# Side-chain changes in an antibody Fv against a CENP-V/GFA domain protein

The target was a CENP-V/GFA domain-containing protein from Gammaproteobacteria.

Target sequence: MENKTTGGCLCGQFRFETSSELIAPHFCHCGDCRKLYGAVGAGFVVLEDQTSMTGDLSIYETNGDSGNRKQHLFCGVCGTPVGERVDAYPGTLVFTPGTLDNPEAFVPEAHFWVSKKAPWTRLDDSLSQLDTQPEG

Starting antibody Fv: VH: EVQLVQSGAEVKKPGASVKVSCKASGYIFISLQIHWVRQAPGQGLEWIGGIQIFFAYTFYRRKFQGRVTMTADTSTSTVYMELSSLRSEDTAVYYCARRLTYRHPGLAYWGQGTLVTVSS VL: DVQVTQSPSSLSASVGDRVTITCRSSQSLVGGYDKNRLSWYLHKPGKAPQLLIYEASNRASGVPDRFSGSGSGTDFTLTISSLQPEDFATYYCQQYLYQPYTFGQGTKVEIK

This is the structural model for those sequences.
């Protein structure tokens, strides 16, 4: 089977295809992710040089706790939250699992910021649970 | 070829610490998850824990929690496992290993092993 | 912790024999997307372990066709259809659904 992973936004104007592994697939329970993604944050990392993209993304910039710039990427037409680019991790992109054409490609490994978890969210107890995000 | 190369054998006294290195070549280092497995003489394989390098998060078997520390140095593409408060039962060959892929997490690539001997 | 128990602990066999090793888990190893989170390894003295089978039945790259894995849930089998001289080794199963990712105690396959 081919190792290509594909996805995009709801309206289809942004698309991606990657031969990268999906690195460190995770959930994030921090307050920013709850607001940005509506309930729980989730992401996986791909290598940018193994990924092709078409269409346009809008950007909302923030600074993380370490002072590193984060670019939150979303479709400006349909509003789909697509992912982020973090200056601390050059050459990589984070995509949300909601963008995947095949949602079974997302196999999460960990929950970040469990200390901030909303009371209405339940955790898969087979995954690593971290009170905060790991130092990195 | 893809390689994990470990540091050489160590002889330590009880109560000391040991730090074993595992250098990865032929990979994009930040994409790796490295696991550590040991085998004591006459015993089977024992999983110790691992590290996801991109976020530098660790996960340890409970019996080693408080004694083991795993770290990564991206500038040298090297993972370290440090085991403290050594006891004679910590004598073993220690292996680093990586998964085949994130979707197929069988440990497909192994270092050559590092013998750690703990004796008075 | 999830325990995995192999049977037999050792066996004697000749080149050309069919060998079957079982692995039983204290809990179901069916994880997300109905994948069985069990692998099989070959280990020879003085060498690193070698992955043979992942997800219960998938042969790792470069592993000969004589090795096959089967089973689901709590009961798993490694089969070597015709032993070769290089197959005399200790075999381990490992579950990787729940941390700690436990190994079985091993099955030593010896020349008769």
């Amino acid at each position: 089977m081919e190792n290509k992973t594909t996805g995009g936004c709801l309206c289809g104007q942004f698309r991606f295809e990657t031969s990268s592994e999906l690195i460190a697939p995770h959930f994030c329970h921090c307050g920013d992710c709850r607001k940005l993604y509506g309930a729980v944050g989730a992401g996986f990392v791909v290598l940018e040089d193994q990924t092709s993209m078409t269409g346009d993304l809008s950007i909302y910039e923030t600074n993380g706790d370490s002072g590193n710039r984060k670019q939150h990427l979303f479709c400006g037409v349909c509003g789909t939250p697509v992912g982020e680019r973090v200056d601390a991790y050059p050459g990589t992109l984070v995509f949300t699992p909601g963008t995947l054409d095949n949602p079974e490609a997302f196999v999460p490994e960990a929950h970040f910021w469990v200390s901030k978890k909303a009371p209405w969210t339940r955790l898969d107890d087979s995954l690593s649970q971290l009170d905060t995000q790991p130092e990195g | 070829e893809v390689q994990l190369v470990q540091s050489g054998a160590e002889v330590k006294k009880p109560g000391a610490s040991v730090k074993v290195s595992c250098k990865a070549s032929g990979y994009i280092f930040i994409s790796l998850q490295i696991h550590w497995v040991r085998q004591a003489p006459g015993q089977g394989l024992e999983w110790i824990g691992g590290i996801q390098i991109f976020f530098a998060y660790t996960f340890y078997r409970r019996k080693f929690q408080g004694r083991v520390t795993m770290t990564a140095d991206t500038s040298t593409s090297t993972v370290y496992m440090e085991l403290s408060s050594l006891r004679s039962e910590d004598t073993a060959v220690y292996y680093c290993a990586r998964r085949l892929t994130y979707r197929h997490p069988g440990l497909a690539y192994w270092g050559q092993g590092t013998l750690v001997t703990v004796s008075s | 912790d999830v325990q995995v128990t192999q049977s037999p602990s050792s066996l004697s066999a000749s080149v050309g024999d069919r060998v079957t090793i079982t692995c039983r888990s204290s809990q179901s190893l069916v994880g997300g997307y109905d994948k069985n989170r069990l692998s099989w390894y070959l280990h020879k003295p003085g060498k690193a372990p070698q992955l043979l089978i992942y997800e219960a039945s998938n042969r790792a790259s470069g592993v000969p066709d004589r090795f096959s894995g089967s089973g689901s849930g709590t009961d798993f089998t490694l089969t070597i259809s015709s032993l070769q001289p290089e197959d005399f080794a200790t075999y381990y199963c490992q579950q990787y659904l729940y941390q700690p990712y436990t190994f079985g105690q091993g099955t030593k396959v010896e020349i008769k």

The site combined strand residues, including V45 and F112, with loops around E21, E109 and S126 and a short helix from P103 to A105. Binder residues carry the prefix VH or VL, and unprefixed residues belong to the target. Numbering runs sequentially along each chain, without an antibody numbering scheme. All structures and binding changes described here were computational predictions, not experimental observations.

Each mutant was built on the current lead, initially the starting design, and compared with it.

## The heavy-chain loops

VH F55L rendered the binder less sticky toward the target in the prediction, and was set aside. The phenylalanine, in CDR-H2, had rested against A24, H26, V45 and F112. Leucine is also hydrophobic, but may have been a poor substitute for a broad, flat ring on this partly aromatic surface. The mutant could not be placed reliably, so its contacts offered no check on that explanation.

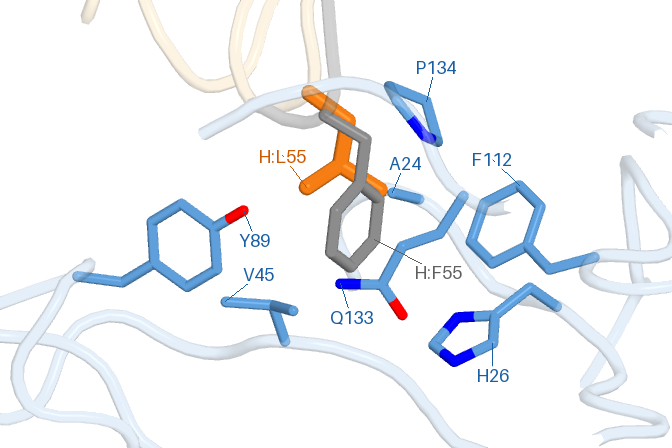
VH F55L is shown near A24, H26, V45 and F112, with the old side chain gray, the new one orange and target residues blue. Only one of the repeated predictions is pictured each time, with dashes for its possible hydrogen bonds; the text counts only contacts that most of the models share.

With VH Y102F, in CDR-H3, the modelled interaction was essentially unaffected, and tyrosine stayed. It had made a backbone hydrogen bond to E21, touched L22 and P25, and hydrogen-bonded to the backbone of A105. Phenylalanine, lacking the hydroxyl, simply lay against E21 and L22. New contacts from VH Y27 to E21 and from VL Y33 to P103 may have offset the lost bonds.

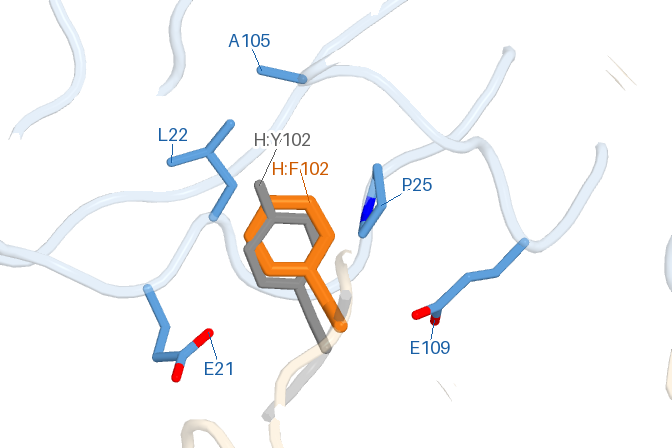
VH Y102F is shown with target residues E21, L22, P25 and A105.

Benchmarked against the current lead, VH L32H ranked higher for predicted binding and was carried forward. The leucine in CDR-H1 had made no consistent contact with the target, whereas histidine settled against E21, as did the neighbouring VH S31. A polar ring probably suited the surroundings of this glutamate better than an aliphatic side chain.

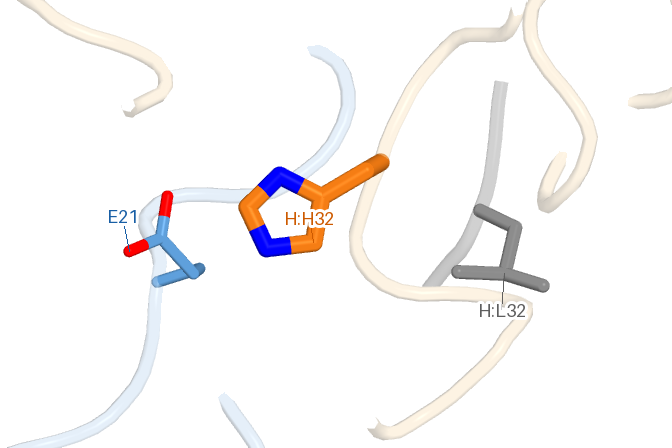
VH L32H is shown beside target residue E21.

VH Y57R moved computed binding in neither direction to any clear extent, and was not kept. The CDR-H2 tyrosine had hydrogen-bonded to E109 and covered A110, F112, L130 and P134. Arginine formed a salt bridge with E109 but retained only A110 from that surface. The bond from VH Q52 to E109 and the contact of VH F55 with V45 also disappeared. The charge pair apparently gained about as much as these losses cost.

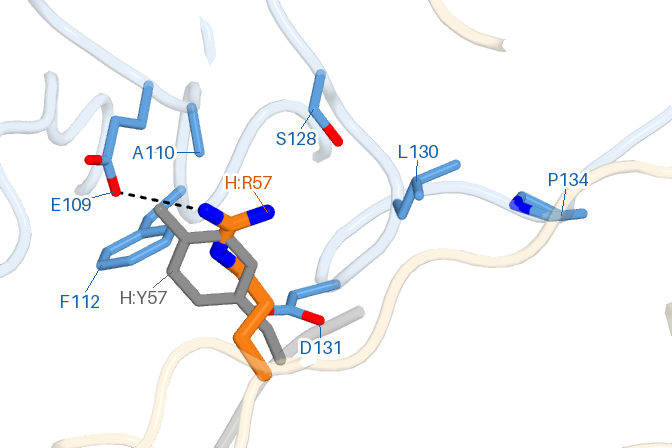
VH Y57R is shown among target residues E109, A110, F112, L130 and P134.

For VH Y102H, predicted binding was higher, and the change joined VH L32H in the current lead. Histidine preserved the backbone hydrogen bond to E21 and the packing against E21 and L22. It also bonded to the backbone of A105, a residue that tyrosine had only leaned on in the preceding lead. Elsewhere, VH R103 reached V107 and VL Y33 bonded to the backbone of F106, while VH Y57 lost its bond to E109.

The A105 bond alone was an unlikely explanation, since phenylalanine had given it up without evident penalty. The smaller polar ring may instead have let the surrounding loops fit better.

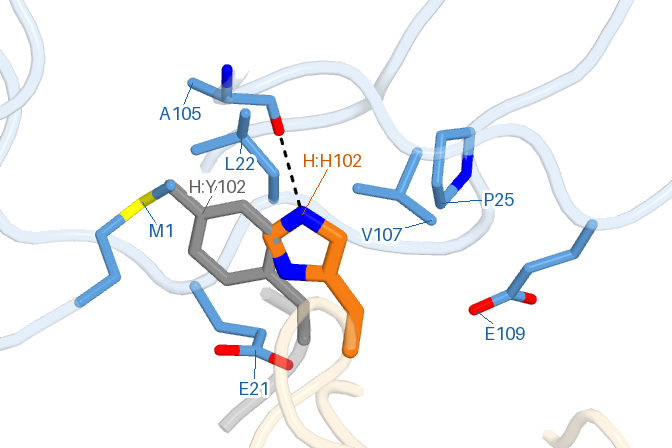
VH Y102H is shown with target residues E21, L22, A105 and V107.

## CDR-L1 and CDR-H1

VL R37Y left the modelled binder about as sticky as before, so arginine remained. Both side chains only grazed V107 from this CDR-L1 position, and the mutant lost the contact between VH R103 and V107. Exchanging a positive charge for an aromatic ring probably mattered little because neither engaged the target closely.

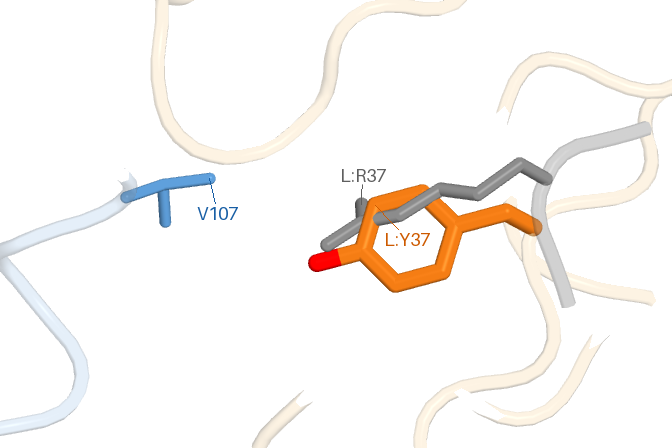
VL R37Y is shown beside target residue V107.

Under VH I30A, the predicted interaction was neither clearly favoured nor disfavoured, and the current lead stood. The CDR-H1 isoleucine had brushed I23 and L47, while alanine brushed only I23. A hydrophobic side chain generally contributes by burying surface, and this one seemed to have had little buried surface to lose.

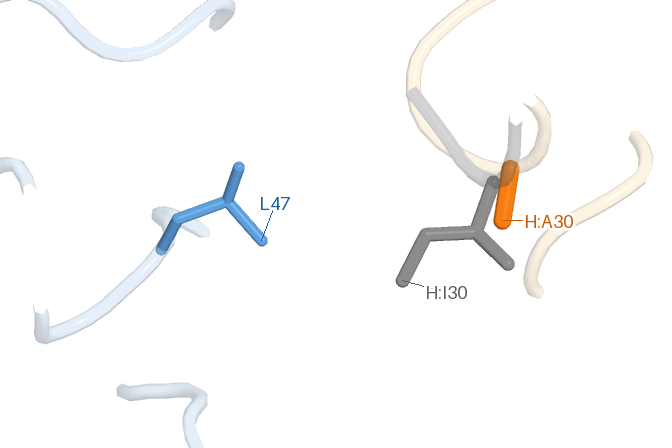
VH I30A is shown near target residue L47.

Set against the current lead, VL G32Y ranked higher for computed binding and was retained alongside both histidines. Glycine had offered no lasting contact from this part of CDR-L1. Tyrosine reached P108, although VH R103 lost touch with V107. Aromatic rings often pack well against proline, making the added contact a plausible source of the gain. Replacing a flexible glycine may also have steadied the loop.

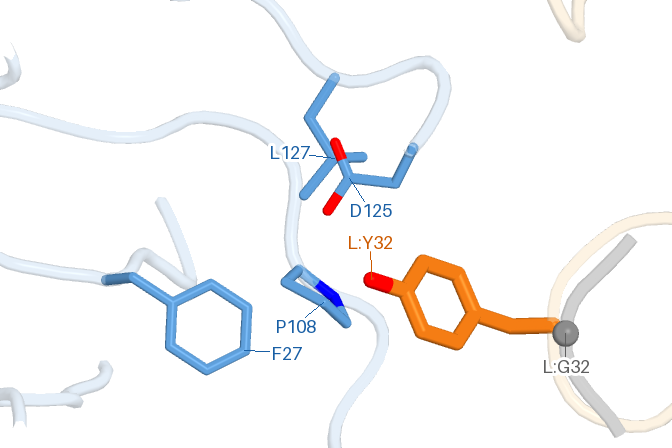
VL G32Y is shown with target residues F27, P108, D125 and L127.

## The hydrophobic patch and the surrounding loops

VH F55Y sent predicted binding neither clearly upward nor downward, and phenylalanine was kept. Tyrosine maintained the contacts with A24, V45, Y89 and F112 and exchanged H26 for P134, while VL Q99 lost its hydrogen bond to S128. Taken with the leucine mutant, this suggested that the position needed an aromatic ring and could accommodate an added hydroxyl.

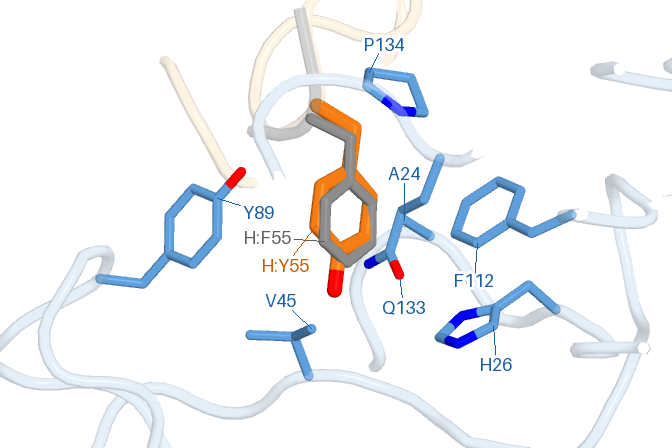
VH F55Y is shown among target residues A24, H26, V45, Y89, F112 and P134.

For VH H32Y, modelled binding held roughly steady, so histidine stayed. Tyrosine lay against E21 just as histidine had. Either ring, each bearing a polar group, seemed able to supply the contact that the original leucine had lacked.

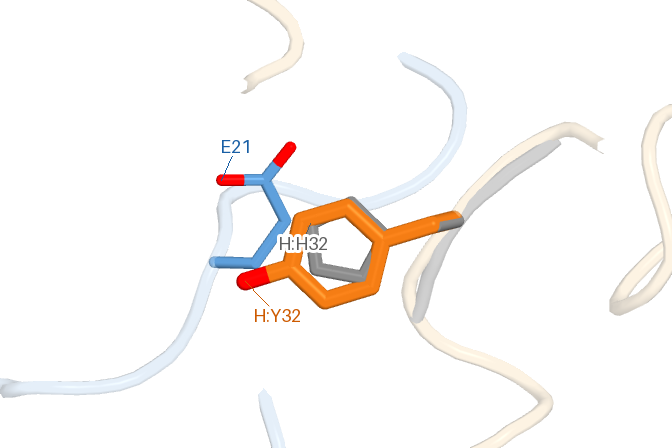
VH H32Y is shown beside target residue E21.

VL Y98E made the binder no more or less sticky to any clear degree in the prediction, and was not adopted. Glutamate, like tyrosine, rested on S126 from CDR-L3. Elsewhere, VH H102 shifted its packing from E21 to P25, VL Y33 gained packing against P103, and VL Q99 lost its bond to S128. Contact with the small, polar serine apparently did not require a ring.

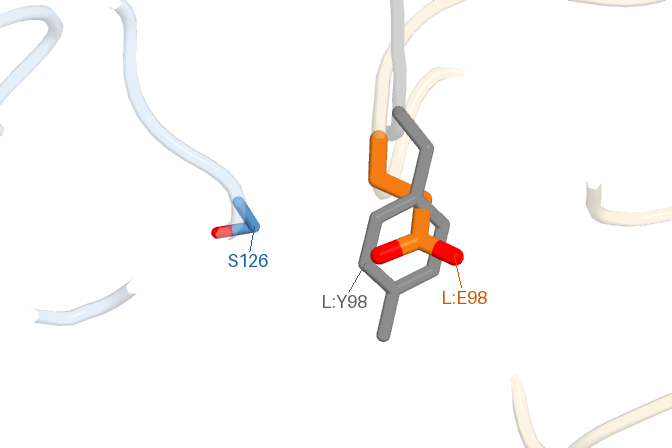
VL Y98E is shown next to target residue S126.

With VH R103E, the computed interaction was largely unaffected, and arginine remained in CDR-H3. It had lain against A105, whereas glutamate only skimmed E104, A105 and V107. Reversing a charge near an acidic target residue might have been costly, so the tolerance suggested that this side chain was exposed and contributed little.

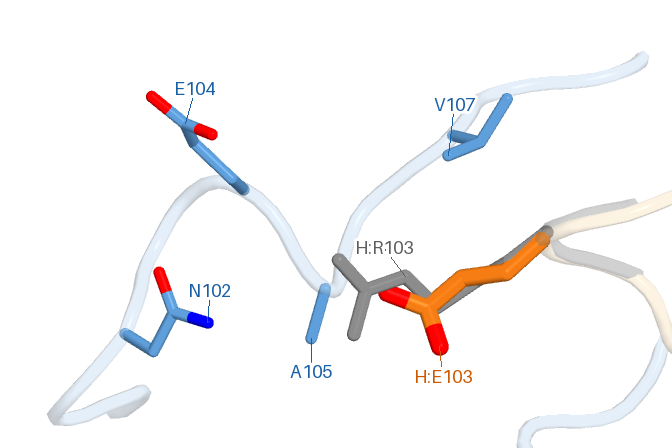
VH R103E is shown with target residues N102, E104, A105 and V107.

Compared with the current lead, VH F54L ranked about equally for predicted binding and was not carried forward. The CDR-H2 phenylalanine had contacted I23, V45, Y89 and T92, and leucine held all of these except T92. VH Q52 lost its bond to E109, and VH F55 its contact with H26. In contrast to VH position 55, an aliphatic side chain appeared sufficient here.

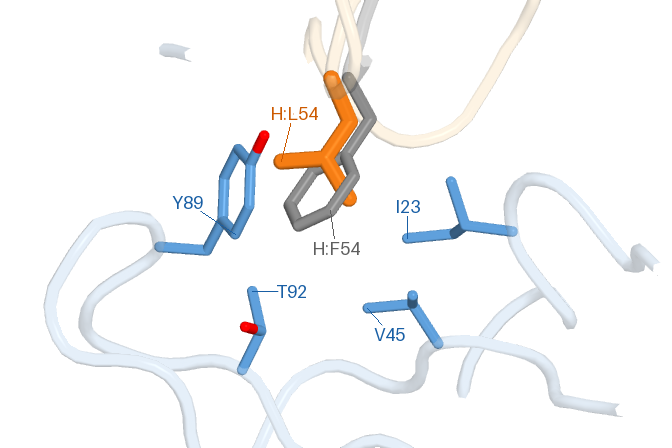
VH F54L is shown among target residues I23, V45, Y89 and T92.

VH F54S moved computed binding downward, so phenylalanine again stayed. Serine made only glancing contact with I23, V45 and Y89 and no longer reached T92. VH I30 gained contact with L47, while VH Q52 lost its bond to E109. Because the leucine mutant had lost that same bond without clear cost, the likelier cause was that a small polar residue left the hydrophobic patch poorly covered.

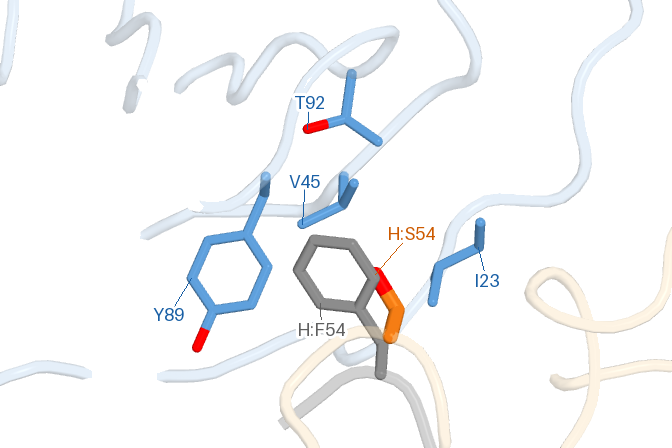
VH F54S is shown among target residues I23, V45, Y89 and T92.

## The loops near D125 and E21

For VL Y32R, predicted binding was about level, and tyrosine was retained. Arginine preserved the packing against P108 and added a salt bridge with D125, while VL Q99 lost its bond to S128. The charge pair brought no net advantage. Reaching P108, which both side chains did and glycine did not, seemed the more important feature.

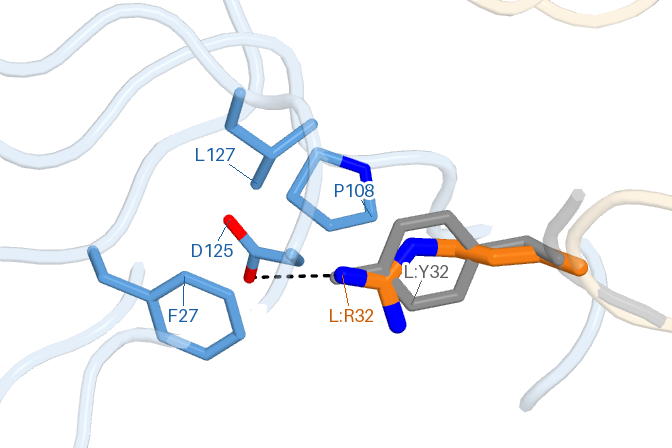
VL Y32R is shown with target residues F27, P108, D125 and L127.

Under VH S31R, the modelled interaction was little affected, and serine remained in CDR-H1. Arginine kept serine's contacts with E21 and I23 and added a hydrogen bond to S19. In addition, VH H32 bonded to E21, VH H102 bonded to the backbone of L22, and VH Y57 met A110. The added contacts did not explain the level result, although stripping water from polar groups and ordering a long side chain can cancel such gains.

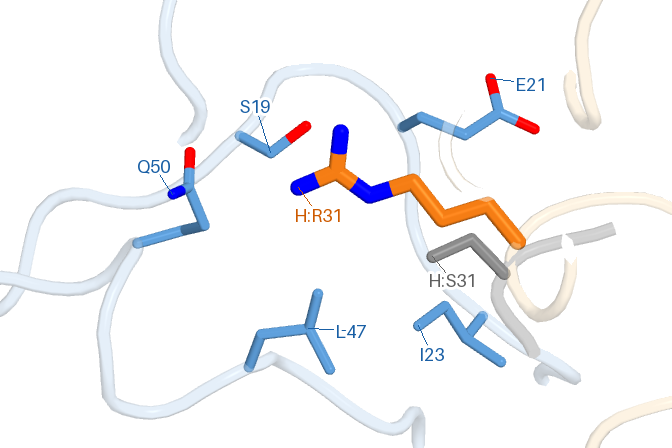
VH S31R is shown near target residues S19, E21 and I23.

## The interface as a whole

The best design was VH L32H + VH Y102H + VL G32Y. It ranked far above the starting design for predicted binding, and its interface was modelled with confidence.

Final sequence: VH: EVQLVQSGAEVKKPGASVKVSCKASGYIFISHQIHWVRQAPGQGLEWIGGIQIFFAYTFYRRKFQGRVTMTADTSTSTVYMELSSLRSEDTAVYYCARRLTHRHPGLAYWGQGTLVTVSS VL: DVQVTQSPSSLSASVGDRVTITCRSSQSLVGYYDKNRLSWYLHKPGKAPQLLIYEASNRASGVPDRFSGSGSGTDFTLTISSLQPEDFATYYCQQYLYQPYTFGQGTKVEIK

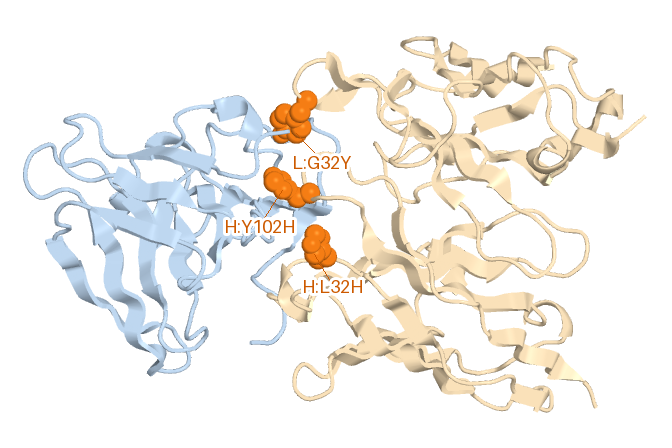
The whole final complex is shown with the target pale blue, the binder pale orange and the side chains that differ from the start as orange spheres.

The predictions favoured a binder that covered the hydrophobic surface around V45, Y89 and F112 with CDR-H2. This called for an aromatic ring at VH 55 and a bulky hydrophobic residue, phenylalanine or leucine, at VH 54. Beside E21, they favoured histidine or tyrosine at VH 32, and histidine over either larger ring at VH 102. At VL 32, they favoured a side chain able to reach P108, such as tyrosine or arginine.

The modelled interface also included polar contacts to E109 from VH Q33, VH Q52 and VH R99, and bonds from VL Y33 to the target backbone, although these positions were not varied. The choices to avoid were leucine at VH 55 or VH 32, serine at VH 54 and glycine at VL 32. Extra salt bridges and changes at lightly touching positions brought no clear predicted benefit, so the predictions favoured well-fitted packing over added charge.